# Shaping a minibinder for a Tolumonas bS18 acetyltransferase

The starting design was a 93-residue minibinder that laid two helices against a patch of loops and strands on its target, the [ribosomal protein bS18]-alanine N-acetyltransferase of Tolumonas. Every structure and every effect on binding described here was computed, and none was measured.

Target sequence: MKIEFIVPDKTHLQALYDIECRAHQYPWSHHLLSSNFGNRYFNGAILHQQQIIGFYIADLLLDESTLLNICIDPAWQGHGFGQQLLEHYLQQTAARGCIQWWLEVRASNITAQNLYQKMGYHEVGLRKNYYQNGNVSEDAFVMQRFQD

Starting design: SMLAAIEAAKQVIYGKKAGLKKKVAALRPIERANQRLVAETGSETAKANLAILQGIFKGLKDQVVVLNRQLDDLDDLEERVKEAIRTGKPISN

On the binder's first helix, Lys21 and Val24 rested on target Leu62, while Arg28 formed salt bridges with target Asp63 and Glu64. On the second helix, Lys61 also paired with Glu64, and Asn68, Leu71, Asp72 and Asp75 gathered around target Asn39. Each step altered the working design, meaning the best one so far, and was judged against it.

## The Asn39 loop and the acidic pair

The first step put methionine in place of binder Leu60 and glutamine in place of Asp72, and the modelled interface deteriorated sharply. Leu60 had only grazed target Leu62, whereas Asp72 had hydrogen-bonded to target Asn39, including its backbone. The variant had no reliable pose. A longer, neutral side chain may have fitted that loop poorly, but the two changes could not be judged separately, and neither was kept.

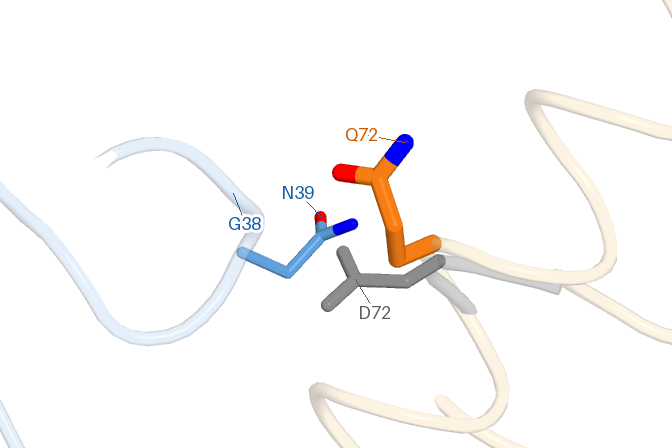
Glutamine in place of Asp72, overlaid on the earlier pose near target Gly38 and Asn39, with the old side chain gray, the new one orange and target residues blue. Throughout, dashed lines are the polar contacts of just the one model drawn; the text counts only contacts that most of the models share.

With glutamate in place of binder Lys61, the modelled interface again deteriorated greatly. The lysine had lain against target Leu61 and formed a salt bridge with Glu64. Reversing its charge presumably turned attraction into repulsion, and no convincing pose emerged.

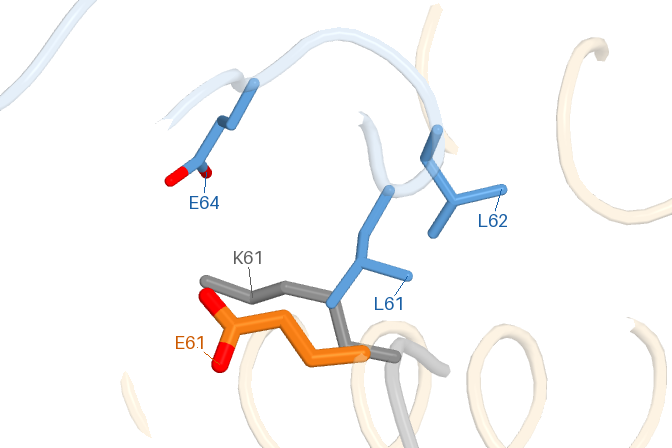
Glutamate in place of Lys61, overlaid on the earlier pose beside target Leu61, Leu62 and Glu64.

Aspartate in place of binder Arg28 also caused a severe deterioration, leaving the pose uncertain. Arginine had reached both acids, target Asp63 and Glu64, while leaning on Ile99. Aspartate is much shorter and shares the charge of those acids, which probably made it doubly unsuitable.

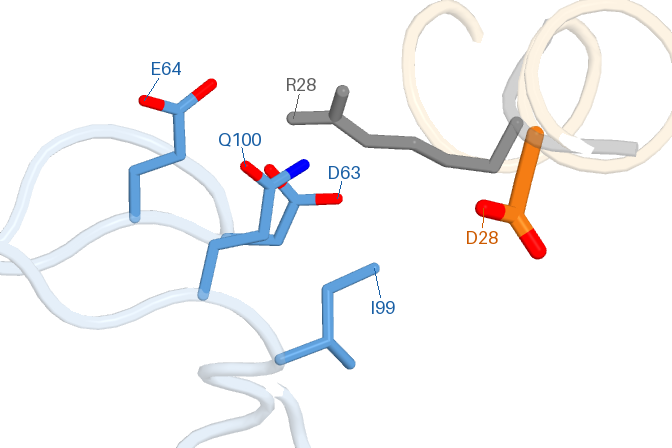
Aspartate in place of Arg28, overlaid on the earlier pose with target Asp63, Glu64, Ile99 and Gln100.

## Along Asn39 and Arg40

When phenylalanine was put in place of binder Leu71, the modelled interface deteriorated. The ring lay against target Asn39 just as leucine had, but binder Asp75 lost its hydrogen bond to that residue. The extra bulk may have disturbed the fit around the loop. The starting sequence remained the working design.

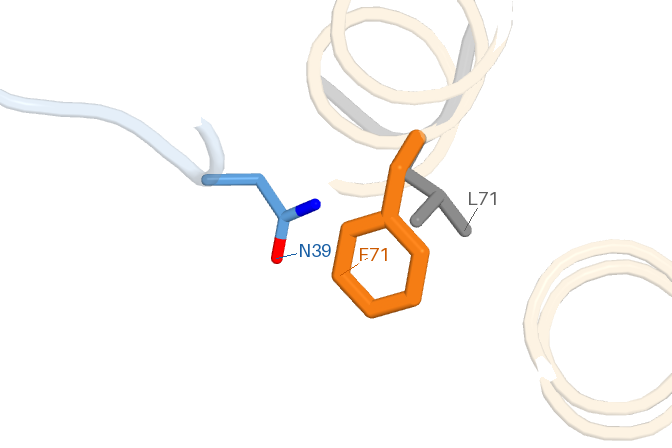
Phenylalanine in place of Leu71, next to target Asn39.

Tyrosine in place of binder Asn68 improved the modelled interface. Asparagine had touched target Asn39 and Arg40, and tyrosine kept those contacts while extending to Leu61. Nearby, binder Val64 gained contact with Leu61 and Val65 with Arg40, although Lys21 drew away from Leu62. A broad ring with a polar tip plausibly suited this mix of polar and greasy surface. Tyr68 was carried forward.

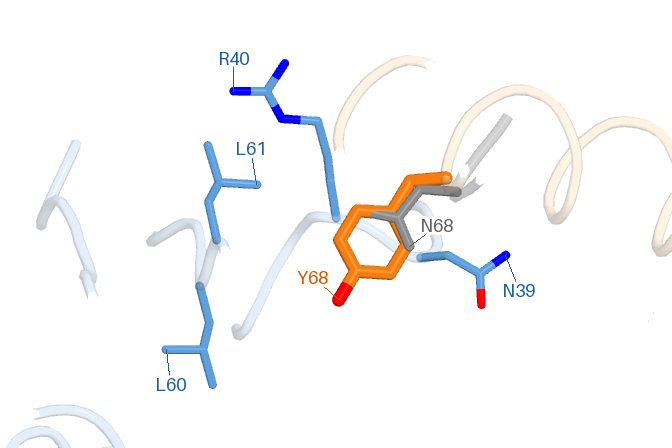
Tyrosine in place of Asn68, among target Asn39, Arg40, Leu60 and Leu61.

## Leu62, Phe146 and the neighboring loop

The next step combined phenylalanine in place of binder Lys21 with methionine in place of Gln35, and the modelled interface improved. Lys21 had by then only skimmed target Leu62, but phenylalanine settled against both Leu62 and Asp63. Likewise, methionine made firm contact with target Phe146, which glutamine had hardly reached. Covering exposed hydrophobic groups with nonpolar side chains is a likely explanation, though the share of each change was unknown. Both joined the working design.

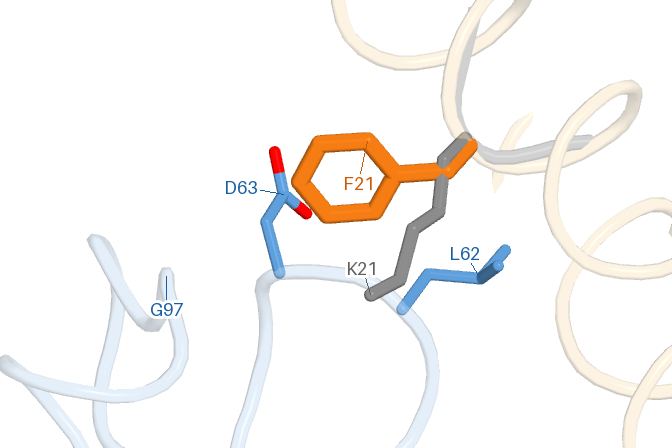
Phenylalanine in place of Lys21, with target Leu62, Asp63 and Gly97.

Leucine in place of binder Tyr68, together with asparagine in place of Asp72, made the modelled interface deteriorate. Leucine still met target Asn39 and Arg40 but fell short of Leu61. Asparagine preserved the hydrogen bonds to Asn39 while giving up the contact that aspartate now made with Gly38. Elsewhere, binder Val24 and Val65 lost their contacts with Leu62 and Arg40, and Phe21 reached Gly97. Either the missing ring or the missing charge could have been responsible, and both original residues stayed.

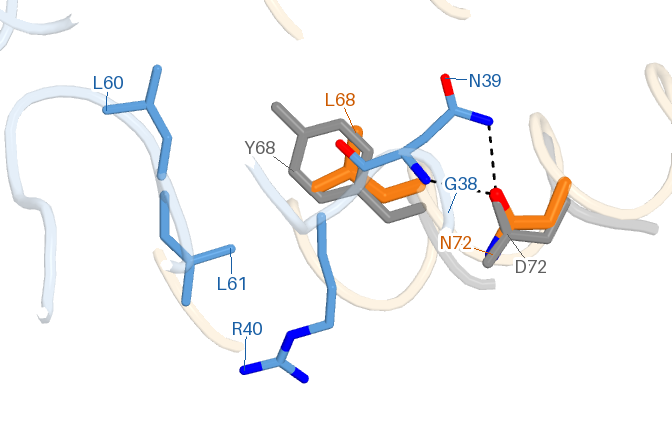
Leucine in place of Tyr68 and asparagine in place of Asp72, with target Gly38, Asn39, Arg40, Leu60 and Leu61.

The modelled interface also deteriorated with glycine in place of binder Leu20. Leucine had rested on target Leu62 in the working design, and glycine scarcely touched it. Binder Val64 lost contact with Leu61, while Val24 picked up Asp63. Besides removing a hydrophobic side chain, glycine tends to loosen a helix, which may have contributed. Leu20 was retained.

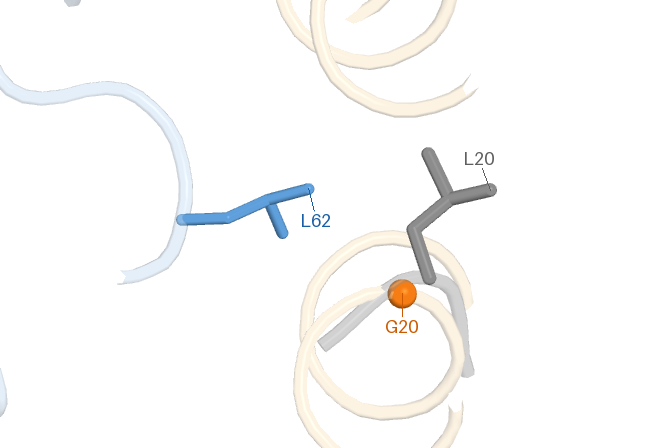
Glycine in place of Leu20, near target Leu62.

Methionine in place of binder Phe21 and glutamine in place of Leu71 left the modelled interface about the same. Methionine covered target Leu62 and Asp63 as the ring had, suggesting that aromaticity was not essential there. Glutamine stayed against Asn39 and added a hydrogen bond to it, while binder Leu20 slipped off Leu62. The pair brought no net benefit and was not adopted.

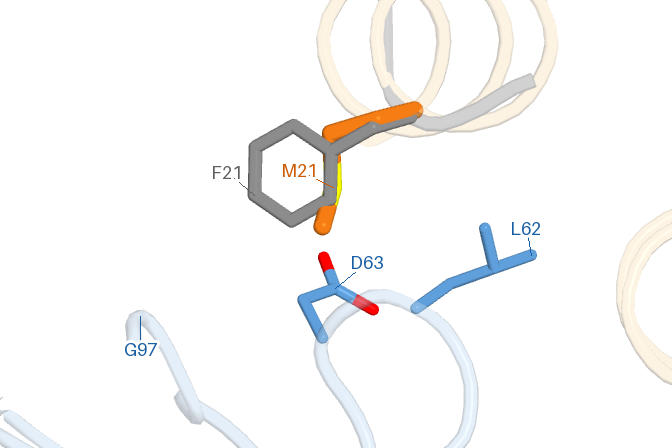
Methionine in place of Phe21, with target Leu62, Asp63 and Gly97.

Leucine in place of binder Val65 made no appreciable difference to the modelled interface. Both side chains lay against target Arg40 and Leu61, so the larger one found no new partner. Binder Phe21 gained contact with Gly97 and Val24 with Asp63, apparently to little effect. Valine stayed.

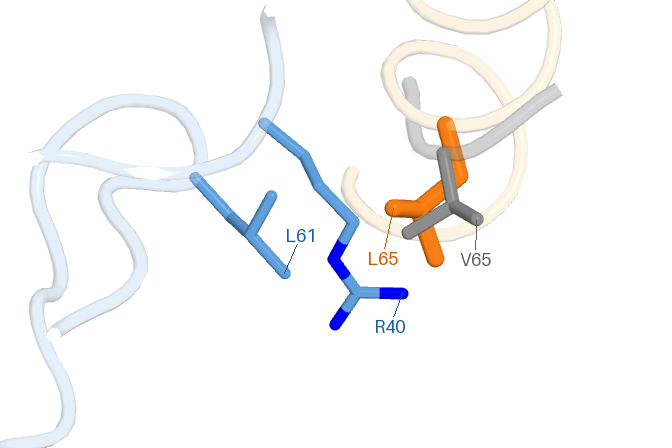
Leucine in place of Val65, beside target Arg40 and Leu61.

With phenylalanine in place of binder Met35, the modelled interface held steady. Either residue sat against target Phe146, and pairing two rings seemed to offer nothing beyond the hydrophobic contact already present. The working design kept methionine.

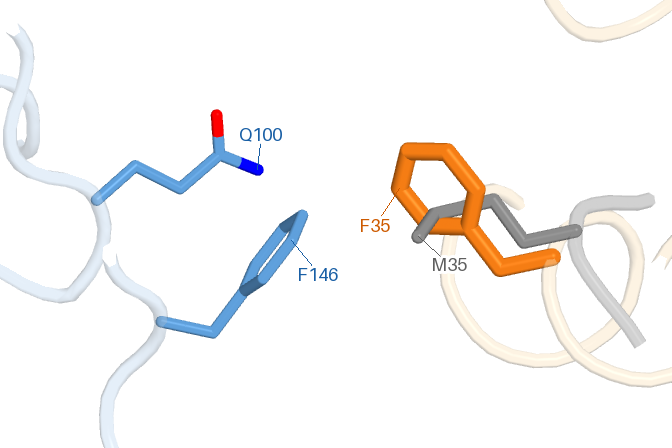
Phenylalanine in place of Met35, near target Gln100 and Phe146.

## Around Asp63, Glu64 and Gln100

A step with leucine in place of both binder Val24 and Glu31 brought a large deterioration in the modelled interface. Leu24 kept valine's contact with target Leu62 and added Asp63. Glu31 had hydrogen-bonded to target Gln100 in the working design, but Leu31 found no stable partner. Binder Met35 also left Phe146, and Lys61 left Leu61. These scattered losses hinted at a shift in how the helices sat, though neither change could be singled out. Both were discarded.

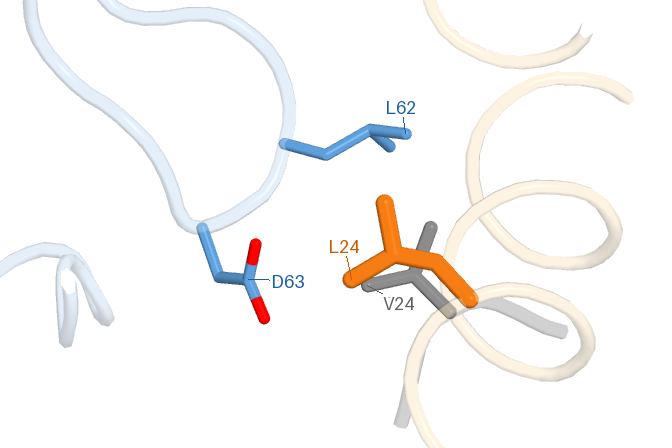
Leucine in place of Val24, with target Leu62 and Asp63.

Tyrosine in place of binder Lys61 made the modelled interface deteriorate steeply, and no dependable pose was found. Lysine had lain along target Leu61 and Glu64 while forming a salt bridge with the latter. Since a neutral ring fared badly, as glutamate had, the position probably needed the positive charge, the flexible chain or both.

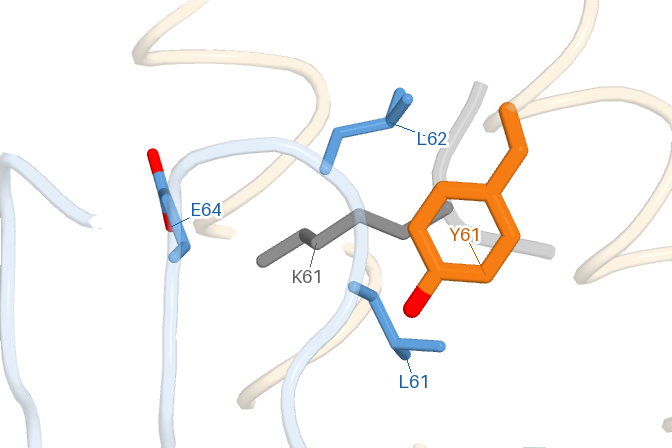
Tyrosine in place of Lys61, overlaid on the earlier pose beside target Leu61, Leu62 and Glu64.

Aspartate in place of binder Glu31 and asparagine in place of Asp75 left the modelled interface essentially unchanged. Both gave up their hydrogen bonds, to target Gln100 and Asn39 respectively, and kept only glancing contact. Binder Leu20 lost Leu62 and Phe21 lost Asp63, which Val24 now touched. The two hydrogen bonds thus appeared dispensable, so their loss alone probably did not explain the earlier results with Leu31 and Phe71. The working design stayed as it was.

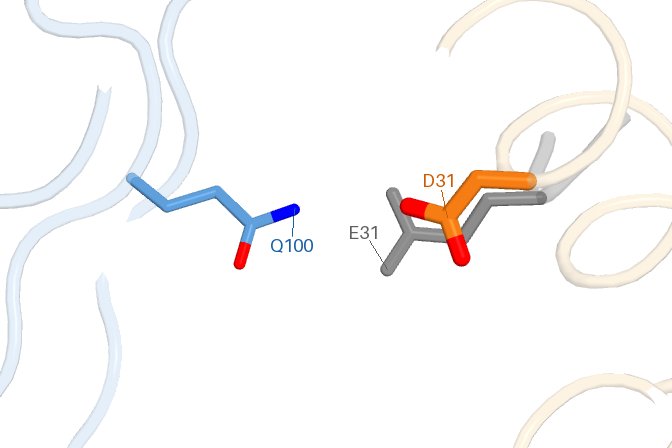
Aspartate in place of Glu31, near target Gln100.

Threonine in place of binder Arg28, paired with tyrosine in place of Leu71, led to a major deterioration of the modelled interface. Threonine only brushed target Asp63 and Ile99, and the salt bridges were gone. Tyrosine remained against Asn39, while binder Leu20 lost contact with Leu62. Both changes were suspect, since replacing Arg28 and placing a ring at position 71 had each been costly on their own.

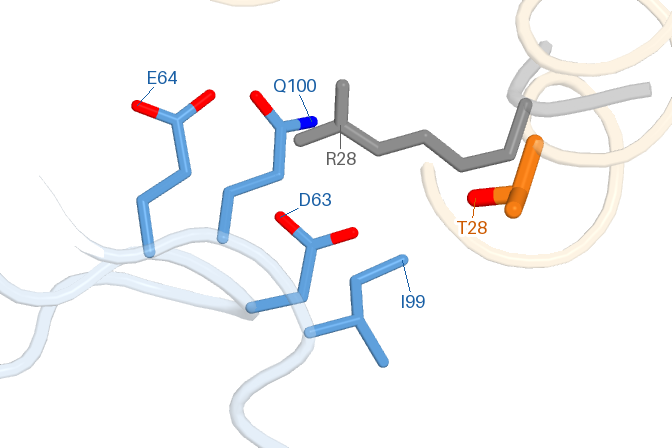
Threonine in place of Arg28, with target Asp63, Glu64, Ile99 and Gln100.

With tyrosine in place of both binder Arg28 and Val64, the modelled interface deteriorated heavily and the pose became unreliable. Tyrosine could not reproduce arginine's salt bridges to target Asp63 and Glu64. The other ring may have crowded target Leu61 and Leu62, where the compact valine had sat, but that change was never tried alone. Neither was kept.

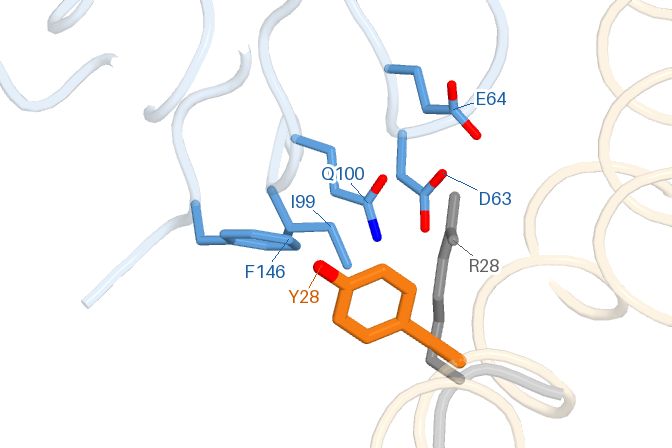
Tyrosine in place of Arg28, overlaid on the earlier pose with target Asp63, Glu64, Ile99, Gln100 and Phe146.

## The resulting interface

The best design overall carried phenylalanine in place of Lys21, methionine in place of Gln35 and tyrosine in place of Asn68. Its modelled interface was confidently predicted and greatly improved over the start.

Final design: SMLAAIEAAKQVIYGKKAGLFKKVAALRPIERANMRLVAETGSETAKANLAILQGIFKGLKDQVVVLYRQLDDLDDLEERVKEAIRTGKPISN

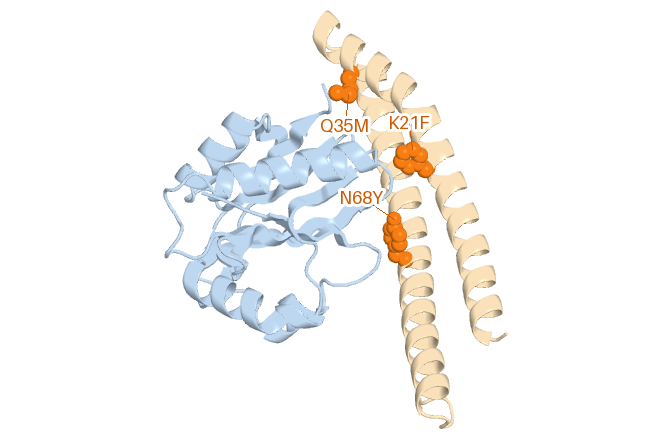
The final complex, with the target pale blue, the binder pale orange and the side chains that differ from the start as orange spheres.

The predictions favored long, positively charged side chains at binder positions 28 and 61, facing the target's acidic Asp63 and Glu64. Around them, they favored hydrophobic cover for target Leu61 and Leu62, supplied by Leu20, Val24, Val64, Val65 and phenylalanine or methionine at position 21. Methionine or phenylalanine at position 35 served for target Phe146. At the Asn39 loop, the preferred arrangement was Tyr68 stretching across to target Leu61, with Asp72 providing hydrogen bonds. The outlying hydrogen bonds from binder Glu31 and Asp75 seemed to matter less.

The predictions argued against replacing either Arg28 or Lys61 with an acidic or neutral residue, against glycine at position 20 and against an aromatic ring at position 71. They also disfavored leucines at positions 24 and 31 together, and gave no reason to enlarge Val65 or Met35 once those already met their partners.